# Mutations in a nanobody designed against an alphaproteobacterial acetyltransferase

The target, an acetyltransferase from Alphaproteobacteria, had the sequence: MTTTDSGLAVHRESPLGDDLVLLFQRHTADMHADTPPESIHMMPREALVAPGIDFFVLRDHGRPVAMGAIKRIDDSHAEIKSMHVLTEERGHGHSRRLLDAVIGHARAAGYQRISLETGPQPIFAAARGLYHRAGFAECGPFEGYEADPFSVFMTLQLTS

The starting binder, a nanobody (VHH), had the sequence: QVQLQESGGGLVQPGGSLRLSCAASGSINSNYNLGWYRQAPGKQREQVATIVWEGVAAYADSVKGRFTISRDNAKNTVYLQMNSLKPEDTAVYYCNALREFALGEGLTSWGQGTQVTVSS

Structure prediction before any mutation:
């Protein structure tokens, strides 16, 4: 319901903040699971600064514990990208808090639909469950994507 | 998963240039982050450059100003232009495609690598 748990807050922020390095390193490491961690650079955070991208951080008493972004496809449609919750912070409902905040922002910004890509593989089952419980449904590919047996596309209609 | 094939490696003198190409066997969508990594003998694989669909690139400090990554989305190809090459750039260079999912791990694909040797 509320983001007013003492010390827990989701805010729109610049991805370039110095205290966000750990989140981006962990996000990059998760995406390169077959590469030794010491060999991984951060993803280019600058890619998230572009017009049409809104970046969000969940902070616990000021400490960043989760992040996510939405990227504009057009005036009515956006895509969720770059969501990550620090492993040691999982199990506290942070993914749902962040997702709800992102959905709320998308609705307030006038988007009619938000979509995402995930995978059918067992390691993504928790993510698919999260999206289903938030009201997302499977859909066909959007915005230049193609059908792919290794991808699941999901969408949520916003009543705005 | 996409399959990746590098080309363009070879032997070059210090100060010389090479252009690496990496062709993908399949369509690369906007959730693919493409990149070049390298591994010198006895060393860990390191990121050299990465580029997102929109063309925003990032570089390792050791190659900034000398290397340029670019992508041709219509041809499903990523390039690495390497100028002012130094002996310490000698390595096997690997193309990488990372398909980013909204939450959790993405999917990665690696090429087989192409050797770049910089020596007098």
């Amino acid at each position: 319901m509320t983001t007013t748990d003492s010390g827990l807050a989701v805010h729109r922020e610049s991805p370039l903040g110095d205290d966000l390095v750990l989140l981006f390193q962990r996000h990059t490491a998760d995406m390169h699971a077959d590469t030794p961690p010491e060999s991984i650079h951060m993803m280019p955070r600058e890619a998230l600064v572009a017009p049409g991208i809104d970046f969000f951080v969940l902070r616990d008493h000021g400490r960043p514990v989760a992040m996510g972004a939405i990227k504009r496809i057009d005036d009515s449609h956006a895509e969720i990208k770059s969501m990550h919750v620090l492993t040691e912070e999982r199990g506290h409902g942070h993914s749902r808090r962040l997702l709800d905040a992102v959905i709320g922002h998308a609705r307030a910004a006038g988007y009619q639909r938000i979509s995402l890509e995930t995978g059918p593989q067992p390691i993504f089952a928790a993510a698919r469950g999260l999206y289903h419980r938030a009201g997302f449904a499977e859909c066909g590919p959007f915005e230049g994507y193609e059908a792919d047996p290794f991808s699941v596309f999901m969408t949520l209609q916003l009543t705005s | 998963q996409v399959q990746l094939q590098e080309s363009g490696g070879g032997l070059v003198q210090p100060g010389g240039s090479l252009r690496l190409s990496c062709a993908a066997s399949g369509s690369i969508n906007s959730n693919y982050n493409l990149g070049w990594y390298r591994q010198a003998p006895g060393k860990q694989r390191e990121q050299v450059a990465t580029i997102v669909w929109e063309g925003v690139a990032a570089y390792a400090d050791s190659v900034k100003g000398r290397f340029t990554i670019s992508r041709d989305n219509a041809k499903n190809t990523v390039y690495l232009q390497m100028n002012s090459l130094k002996p310490e750039d000698t390595a096997v260079y690997y193309c990488n495609a990372l398909r980013e999912f909204a939450l959790g791990e993405g999917l990665t694909s690696w090429g087989q690598g192409t050797q770049v040797t910089v020596s007098s």

Both chains were numbered sequentially, without an antibody numbering scheme. The binder's CDR1 lay against target Tyr145, CDR2 covered target Pro44 and Ala47, and CDR3 reached target Met83, Glu117 and Phe124. Framework residues met the target between His32 and His41.

All structures and binding effects were predicted by computation, and none was measured. Each variant was built from, and compared with, the best design up to that point, termed the reference.

## p.Asn96Asp

Binder Asn96, in CDR3, only grazed target His32. The mutation was predicted to be binding-neutral and was not kept. Aspartate formed a hydrogen bond to that histidine, but apparently offered little advantage over the similarly sized amide.

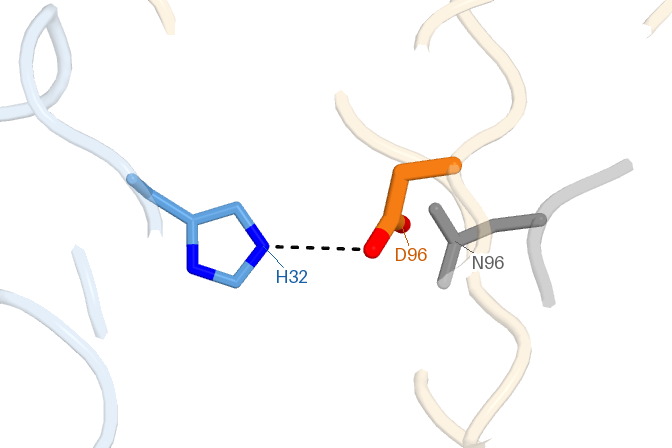
Close-up of p.Asn96Asp with target His32, showing the old side chain in gray, the new one in orange and the target in blue. These views use one predicted model apiece and draw its polar contacts as dashes; a bond that most other predictions lack is treated as absent in the text.

## p.Glu105Asp

CDR3 Glu105 rested against target Asp30. Shortening it gave parity in predicted affinity, so glutamate stayed. Aspartate packed on target Phe124 but placed its negative charge near target Asp30, effects that may have cancelled.

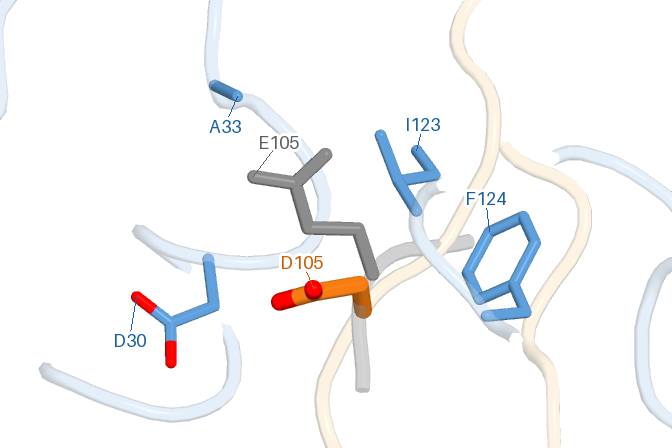
The p.Glu105Asp site with target Asp30 and Phe124.

## p.Arg99Lys + p.Thr108Asp

In CDR3, Arg99 formed salt bridges with target Glu117 and Asp148 and a hydrogen bond to Ser151, while Thr108 brushed target Met31, His32 and Asp34. Predicted binding by the variant surpassed that of the reference, which it replaced. Lysine preserved those polar links, and Asp108 packed and hydrogen-bonded against target His32. This new contact was a plausible cause, although neither mutation was tested alone.

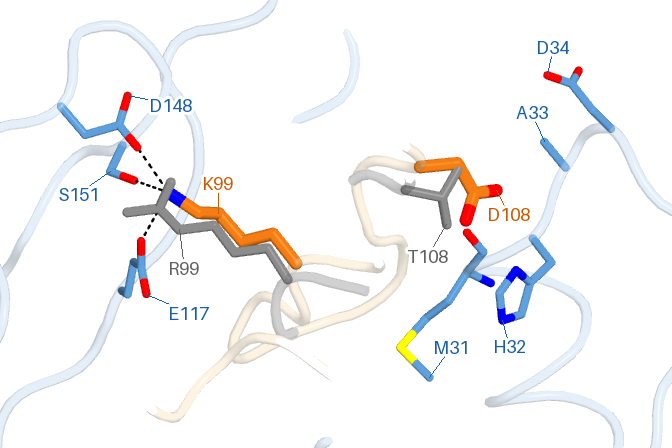
The p.Arg99Lys + p.Thr108Asp sites with target His32, Glu117, Asp148 and Ser151.

## p.Ser30Arg

CDR1 Ser30 made only marginal contact with target Lys81 and Tyr145 in the reference. The variant's modelled binding was found to be superior, and it became the reference. Arginine formed a salt bridge with target Glu79, hydrogen-bonded to the Glu143 backbone and packed on Tyr145. Its length and charge probably let it reach partners inaccessible to serine.

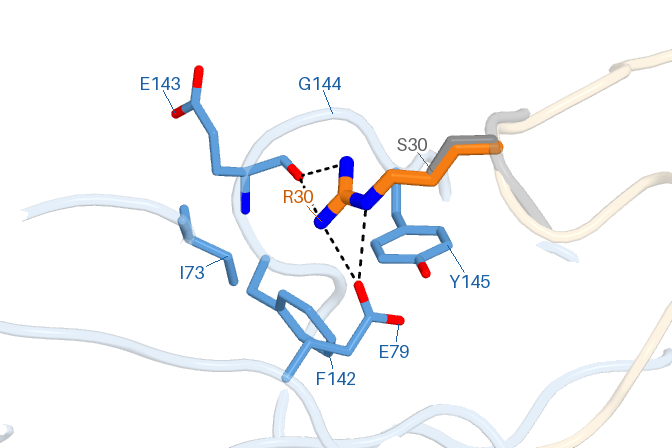
The p.Ser30Arg site with target Glu79, Glu143 and Tyr145.

## p.Leu103Gly

CDR3 Leu103 packed against target Met83 and Ala127. Removing its side chain was neutral for predicted binding, and leucine was retained. Glycine scarcely reached target Met83 and Tyr131, suggesting that the lost hydrophobic packing had been dispensable.

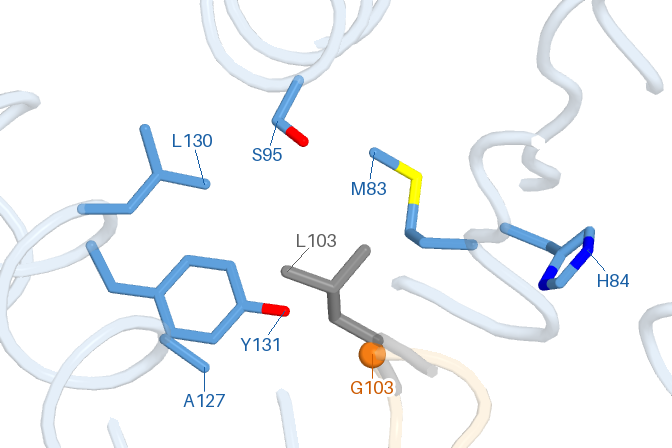
The p.Leu103Gly site with target Met83, Ala127 and Tyr131.

## p.Gly104Lys

The backbone of CDR3 Gly104 hydrogen-bonded to that of target Met83. Introducing lysine led to a large loss of predicted affinity, and the variant was discarded. The backbone bond survived, but the new positive charge lay near target Arg90, and binder Ala102 lost its packing on target Leu116. Repulsion, or the loss of glycine's conformational freedom, may have been responsible.

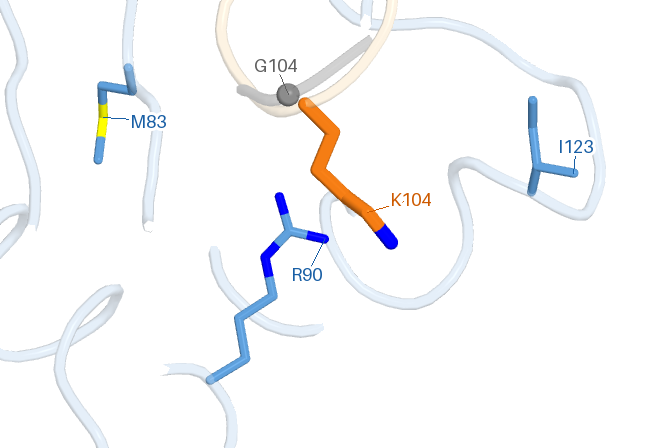
The p.Gly104Lys site with target Met83 and Arg90.

## p.Ala58Val + p.Asn96Gln

CDR2 Ala58 packed on target Pro44, and binder Asn96 lay at the edge of target His32. Computed binding resembled that of the reference, which remained in place. Valine and glutamine essentially repeated the old contacts, so their added bulk seemed to contribute little.

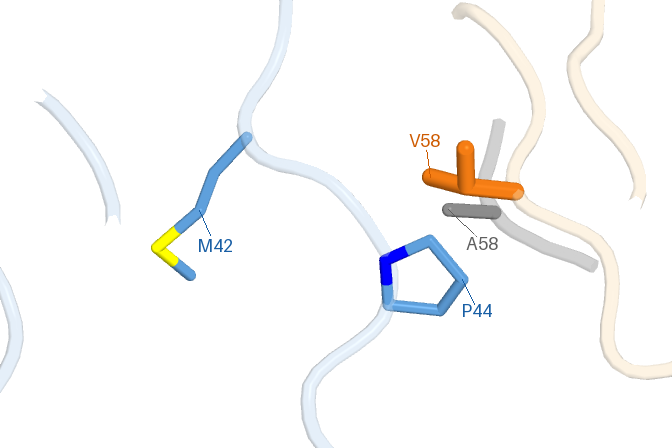
The p.Ala58Val site with target Met42 and Pro44.

## p.Asn96Leu

Binder Asn96 still barely met target His32. Set against the reference, the leucine variant proved inferior in predicted binding and was dropped. Leucine packed on the histidine, but binder Gln47 lost a backbone hydrogen bond to target Ser39, and binder Val56 lost contact with target Pro44. A bulky nonpolar group here may have unsettled the surrounding interface.

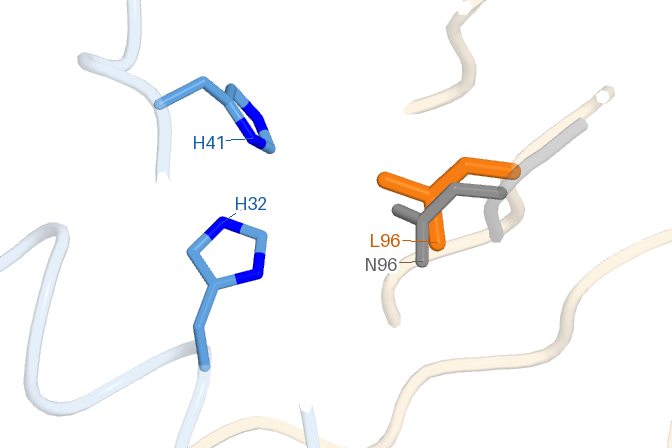
The p.Asn96Leu site with target His32 and His41.

## p.Leu103Phe

Binder Leu103, lying against target Met83 and Ala127, was exchanged for an aromatic residue. The change was predicted to be binding-neutral and was not adopted. Phenylalanine kept both contacts and also reached target Val85, Ser95 and Leu130. Together with the glycine result, this suggested that side-chain size mattered little here.

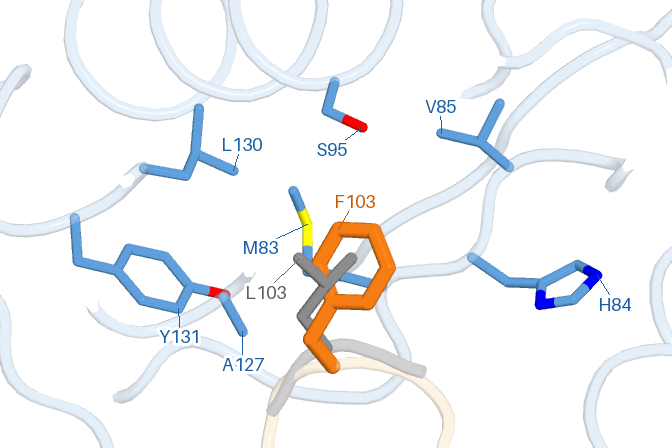
The p.Leu103Phe site with target Met83, Val85, Ala127 and Leu130.

## p.Phe101Tyr

CDR3 Phe101 packed against target Glu117, Thr118, Gly119 and Phe124. Tyrosine brought a gain in predicted affinity and was carried forward. The ring kept its partners, while hydrogen bonds formed to target Gln121 and the Phe150 backbone. The added hydroxyl probably satisfied polar groups bordering the ring without sacrificing its packing.

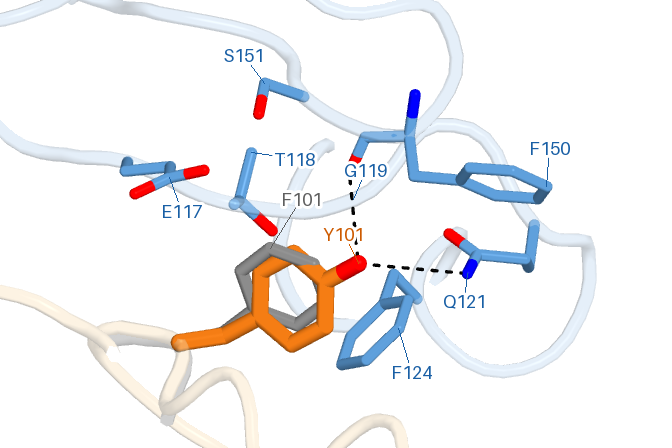
The p.Phe101Tyr site with target Glu117, Gln121, Phe124 and Phe150.

## p.Tyr32Thr + p.Lys99Arg + p.Leu107Trp

CDR1 Tyr32 skimmed target Asp148. In CDR3, Lys99 now bonded to target Glu117 and Ser151, and Leu107 packed on target Phe150. Modelled binding exceeded that of the reference, and all three mutations were kept. Thr32 had no stable target contact, Arg99 restored the salt bridge to target Asp148, and Trp107 lay on target Phe150. Either the restored bridge or the larger ring could have helped, but their effects were not separated.

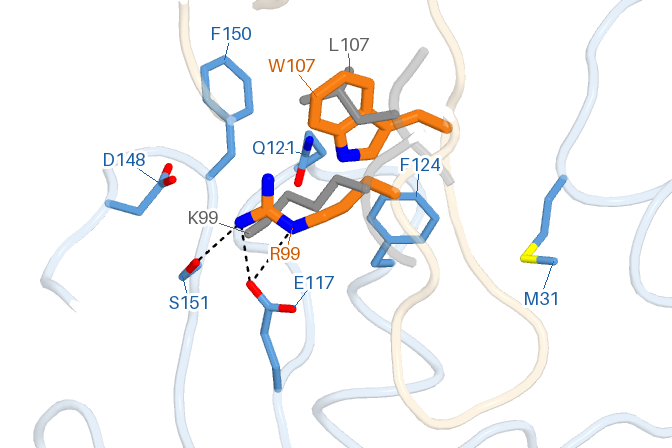
The p.Lys99Arg + p.Leu107Trp sites with target Glu117, Asp148 and Phe150.

## p.Asn31Lys + p.Thr50Leu

CDR1 Asn31 hydrogen-bonded to target Lys81, Glu117 and Tyr145, while CDR2 Thr50 lightly touched target Met42 and Pro44. The variant was found to be inferior to the reference in predicted binding and was set aside. Leu50 packed on target Pro44. Lys31 gained a salt bridge to target Glu79 but forfeited the hydrogen bonds and approached the like-charged Lys81. That exchange seemed the likelier cause, though it was not isolated.

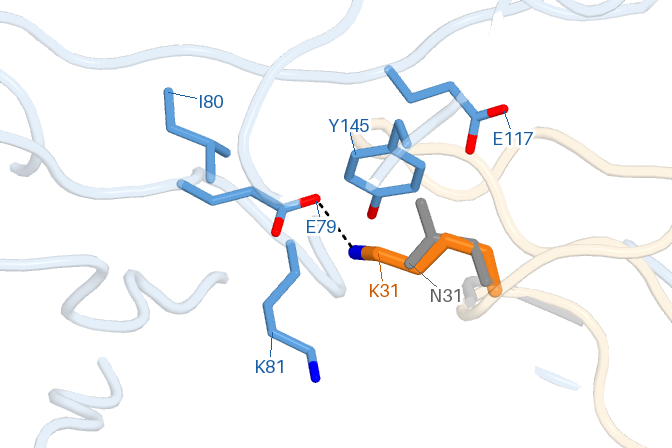
The p.Asn31Lys site with target Glu79, Lys81, Glu117 and Tyr145.

## p.Ala58Val + p.Tyr101Arg

Binder Ala58 packed on target Met42 and Pro44, and binder Tyr101 lay against target Glu117, Thr118, Gly119 and Phe124. The pair was a large loss for predicted binding and was not kept. Val58 retained only target Pro44. Arg101 formed a salt bridge with target Glu117 but lost contact with Gly119. Since Val58 had appeared earlier in a neutral variant, replacing the aromatic ring was the more probable cause.

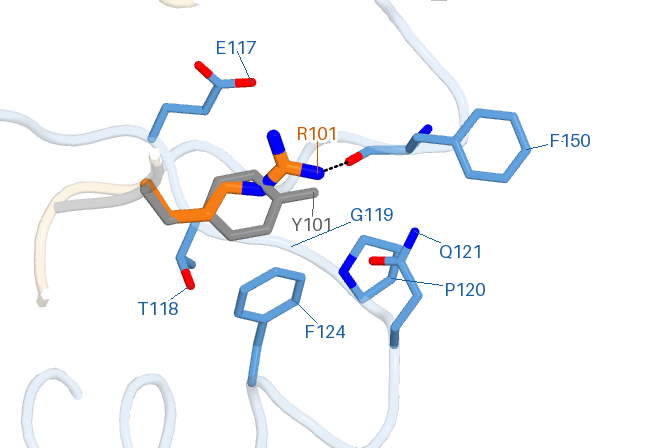
The p.Tyr101Arg site with target Glu117, Gly119 and Phe124.

## p.Thr50Ile + p.Asn96Thr

Binder Thr50 made slight contact with target Met42 and Pro44, as did binder Asn96 with target His32. The variant yielded a predicted affinity gain and became the reference. Ile50 packed on target Met43 and Pro44, whereas Thr96 had no persistent target contact. A better fit to this nonpolar patch was plausible, but the share of each mutation was unknown, and Leu50 had featured in a variant predicted to bind more weakly.

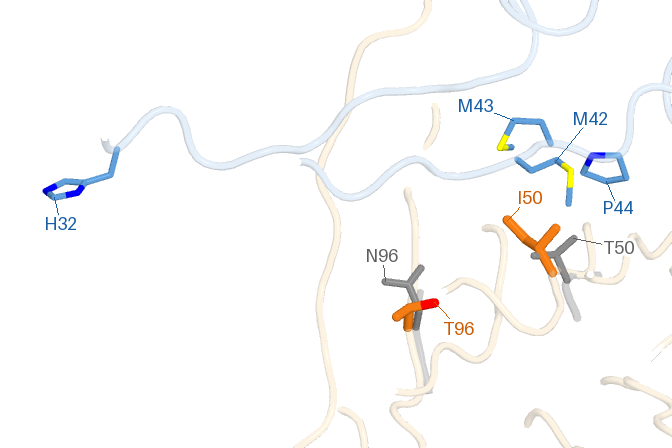
The p.Thr50Ile + p.Asn96Thr sites with target His32, Met43 and Pro44.

## p.Ser27Gln + p.Leu98Gln

CDR1 Ser27 hydrogen-bonded to target Asp148 and packed on Phe150, while CDR3 Leu98 packed on target Arg26, His41 and Met43. Predicted binding trailed that of the reference, so both residues stayed. Gln27 lay on target Asp148 and Pro149 without the hydrogen bond, and Gln98 held no lasting target contact. Either loss could have accounted for the result.

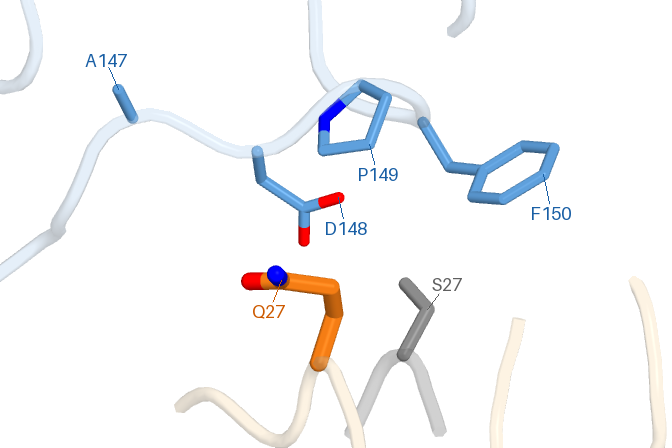
The p.Ser27Gln site with target Asp148, Pro149 and Phe150.

## p.Asn29Asp + p.Asn31Leu + p.Val56Ile

CDR1 Asn29 and Asn31 both hydrogen-bonded to target Glu117 and packed on Tyr145, while CDR2 Val56 packed on target Glu46 and Ala47. The variant's computed binding was far inferior to that of the reference, and it was discarded. The complex could not be modelled reliably, leaving the new contacts unknown. Asp29 might have repelled target Glu117, and leucine lacked the hydrogen-bonding amide of binder Asn31, but both explanations remained conjecture.

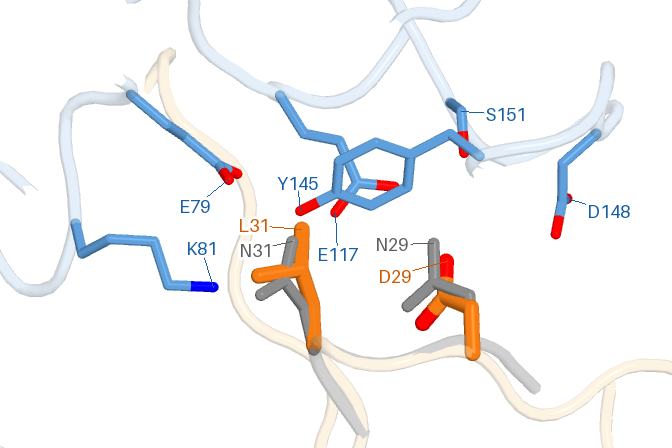
The p.Asn29Asp + p.Asn31Leu sites, laid onto the earlier design's pose, with target Lys81, Glu117 and Tyr145.

## The resulting design

The best design carried p.Ser30Arg + p.Tyr32Thr + p.Thr50Ile + p.Asn96Thr + p.Phe101Tyr + p.Leu107Trp + p.Thr108Asp, with position 99 returned to arginine. Its interface was modelled with confidence, and it was predicted to bind far better than the starting nanobody.

Its sequence was: QVQLQESGGGLVQPGGSLRLSCAASGSINRNTNLGWYRQAPGKQREQVAIIVWEGVAAYADSVKGRFTISRDNAKNTVYLQMNSLKPEDTAVYYCTALREYALGEGWDSWGQGTQVTVSS

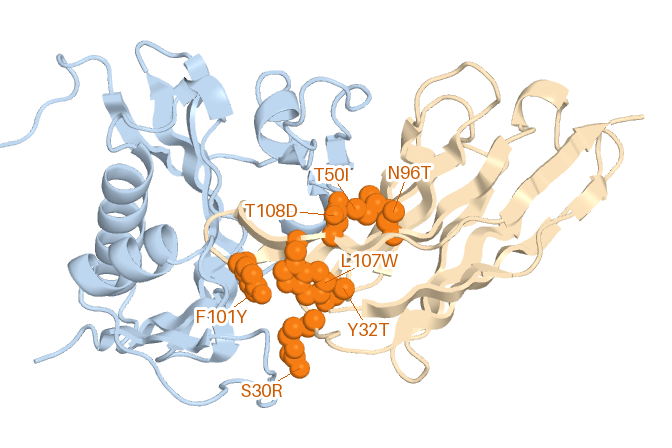
The whole final complex, with the target in pale blue, the binder in pale orange and side chains differing from the start as orange spheres.

## What the predictions favored at this site

The clearest preferences came from single mutations. The predictions favored tyrosine at binder position 101, beside target Phe124, and glycine over lysine at 104, against the target Met83 backbone. They also favored arginine at binder position 30, which ultimately packed on target Tyr145 and bonded to the nearby backbone, its salt bridge having lapsed.

Combined mutations gave less certain support for binder Asn29, Asn31 and Arg99 around target Glu117, and for a small hydrogen-bonding residue at 27 beside target Asp148. They likewise favored nonpolar binder Ile50 and Leu98 against target Met43, and Asp108, which finally hydrogen-bonded to target Thr28 and His41. Binder position 103 tolerated both small and large residues, and 96 accepted polar ones but not leucine.

Added contacts alone did not ensure stronger predicted binding. The models argued against placing positive charge near target Arg90 or Lys81, and against trading an aromatic ring or a hydrogen-bond network for a salt bridge.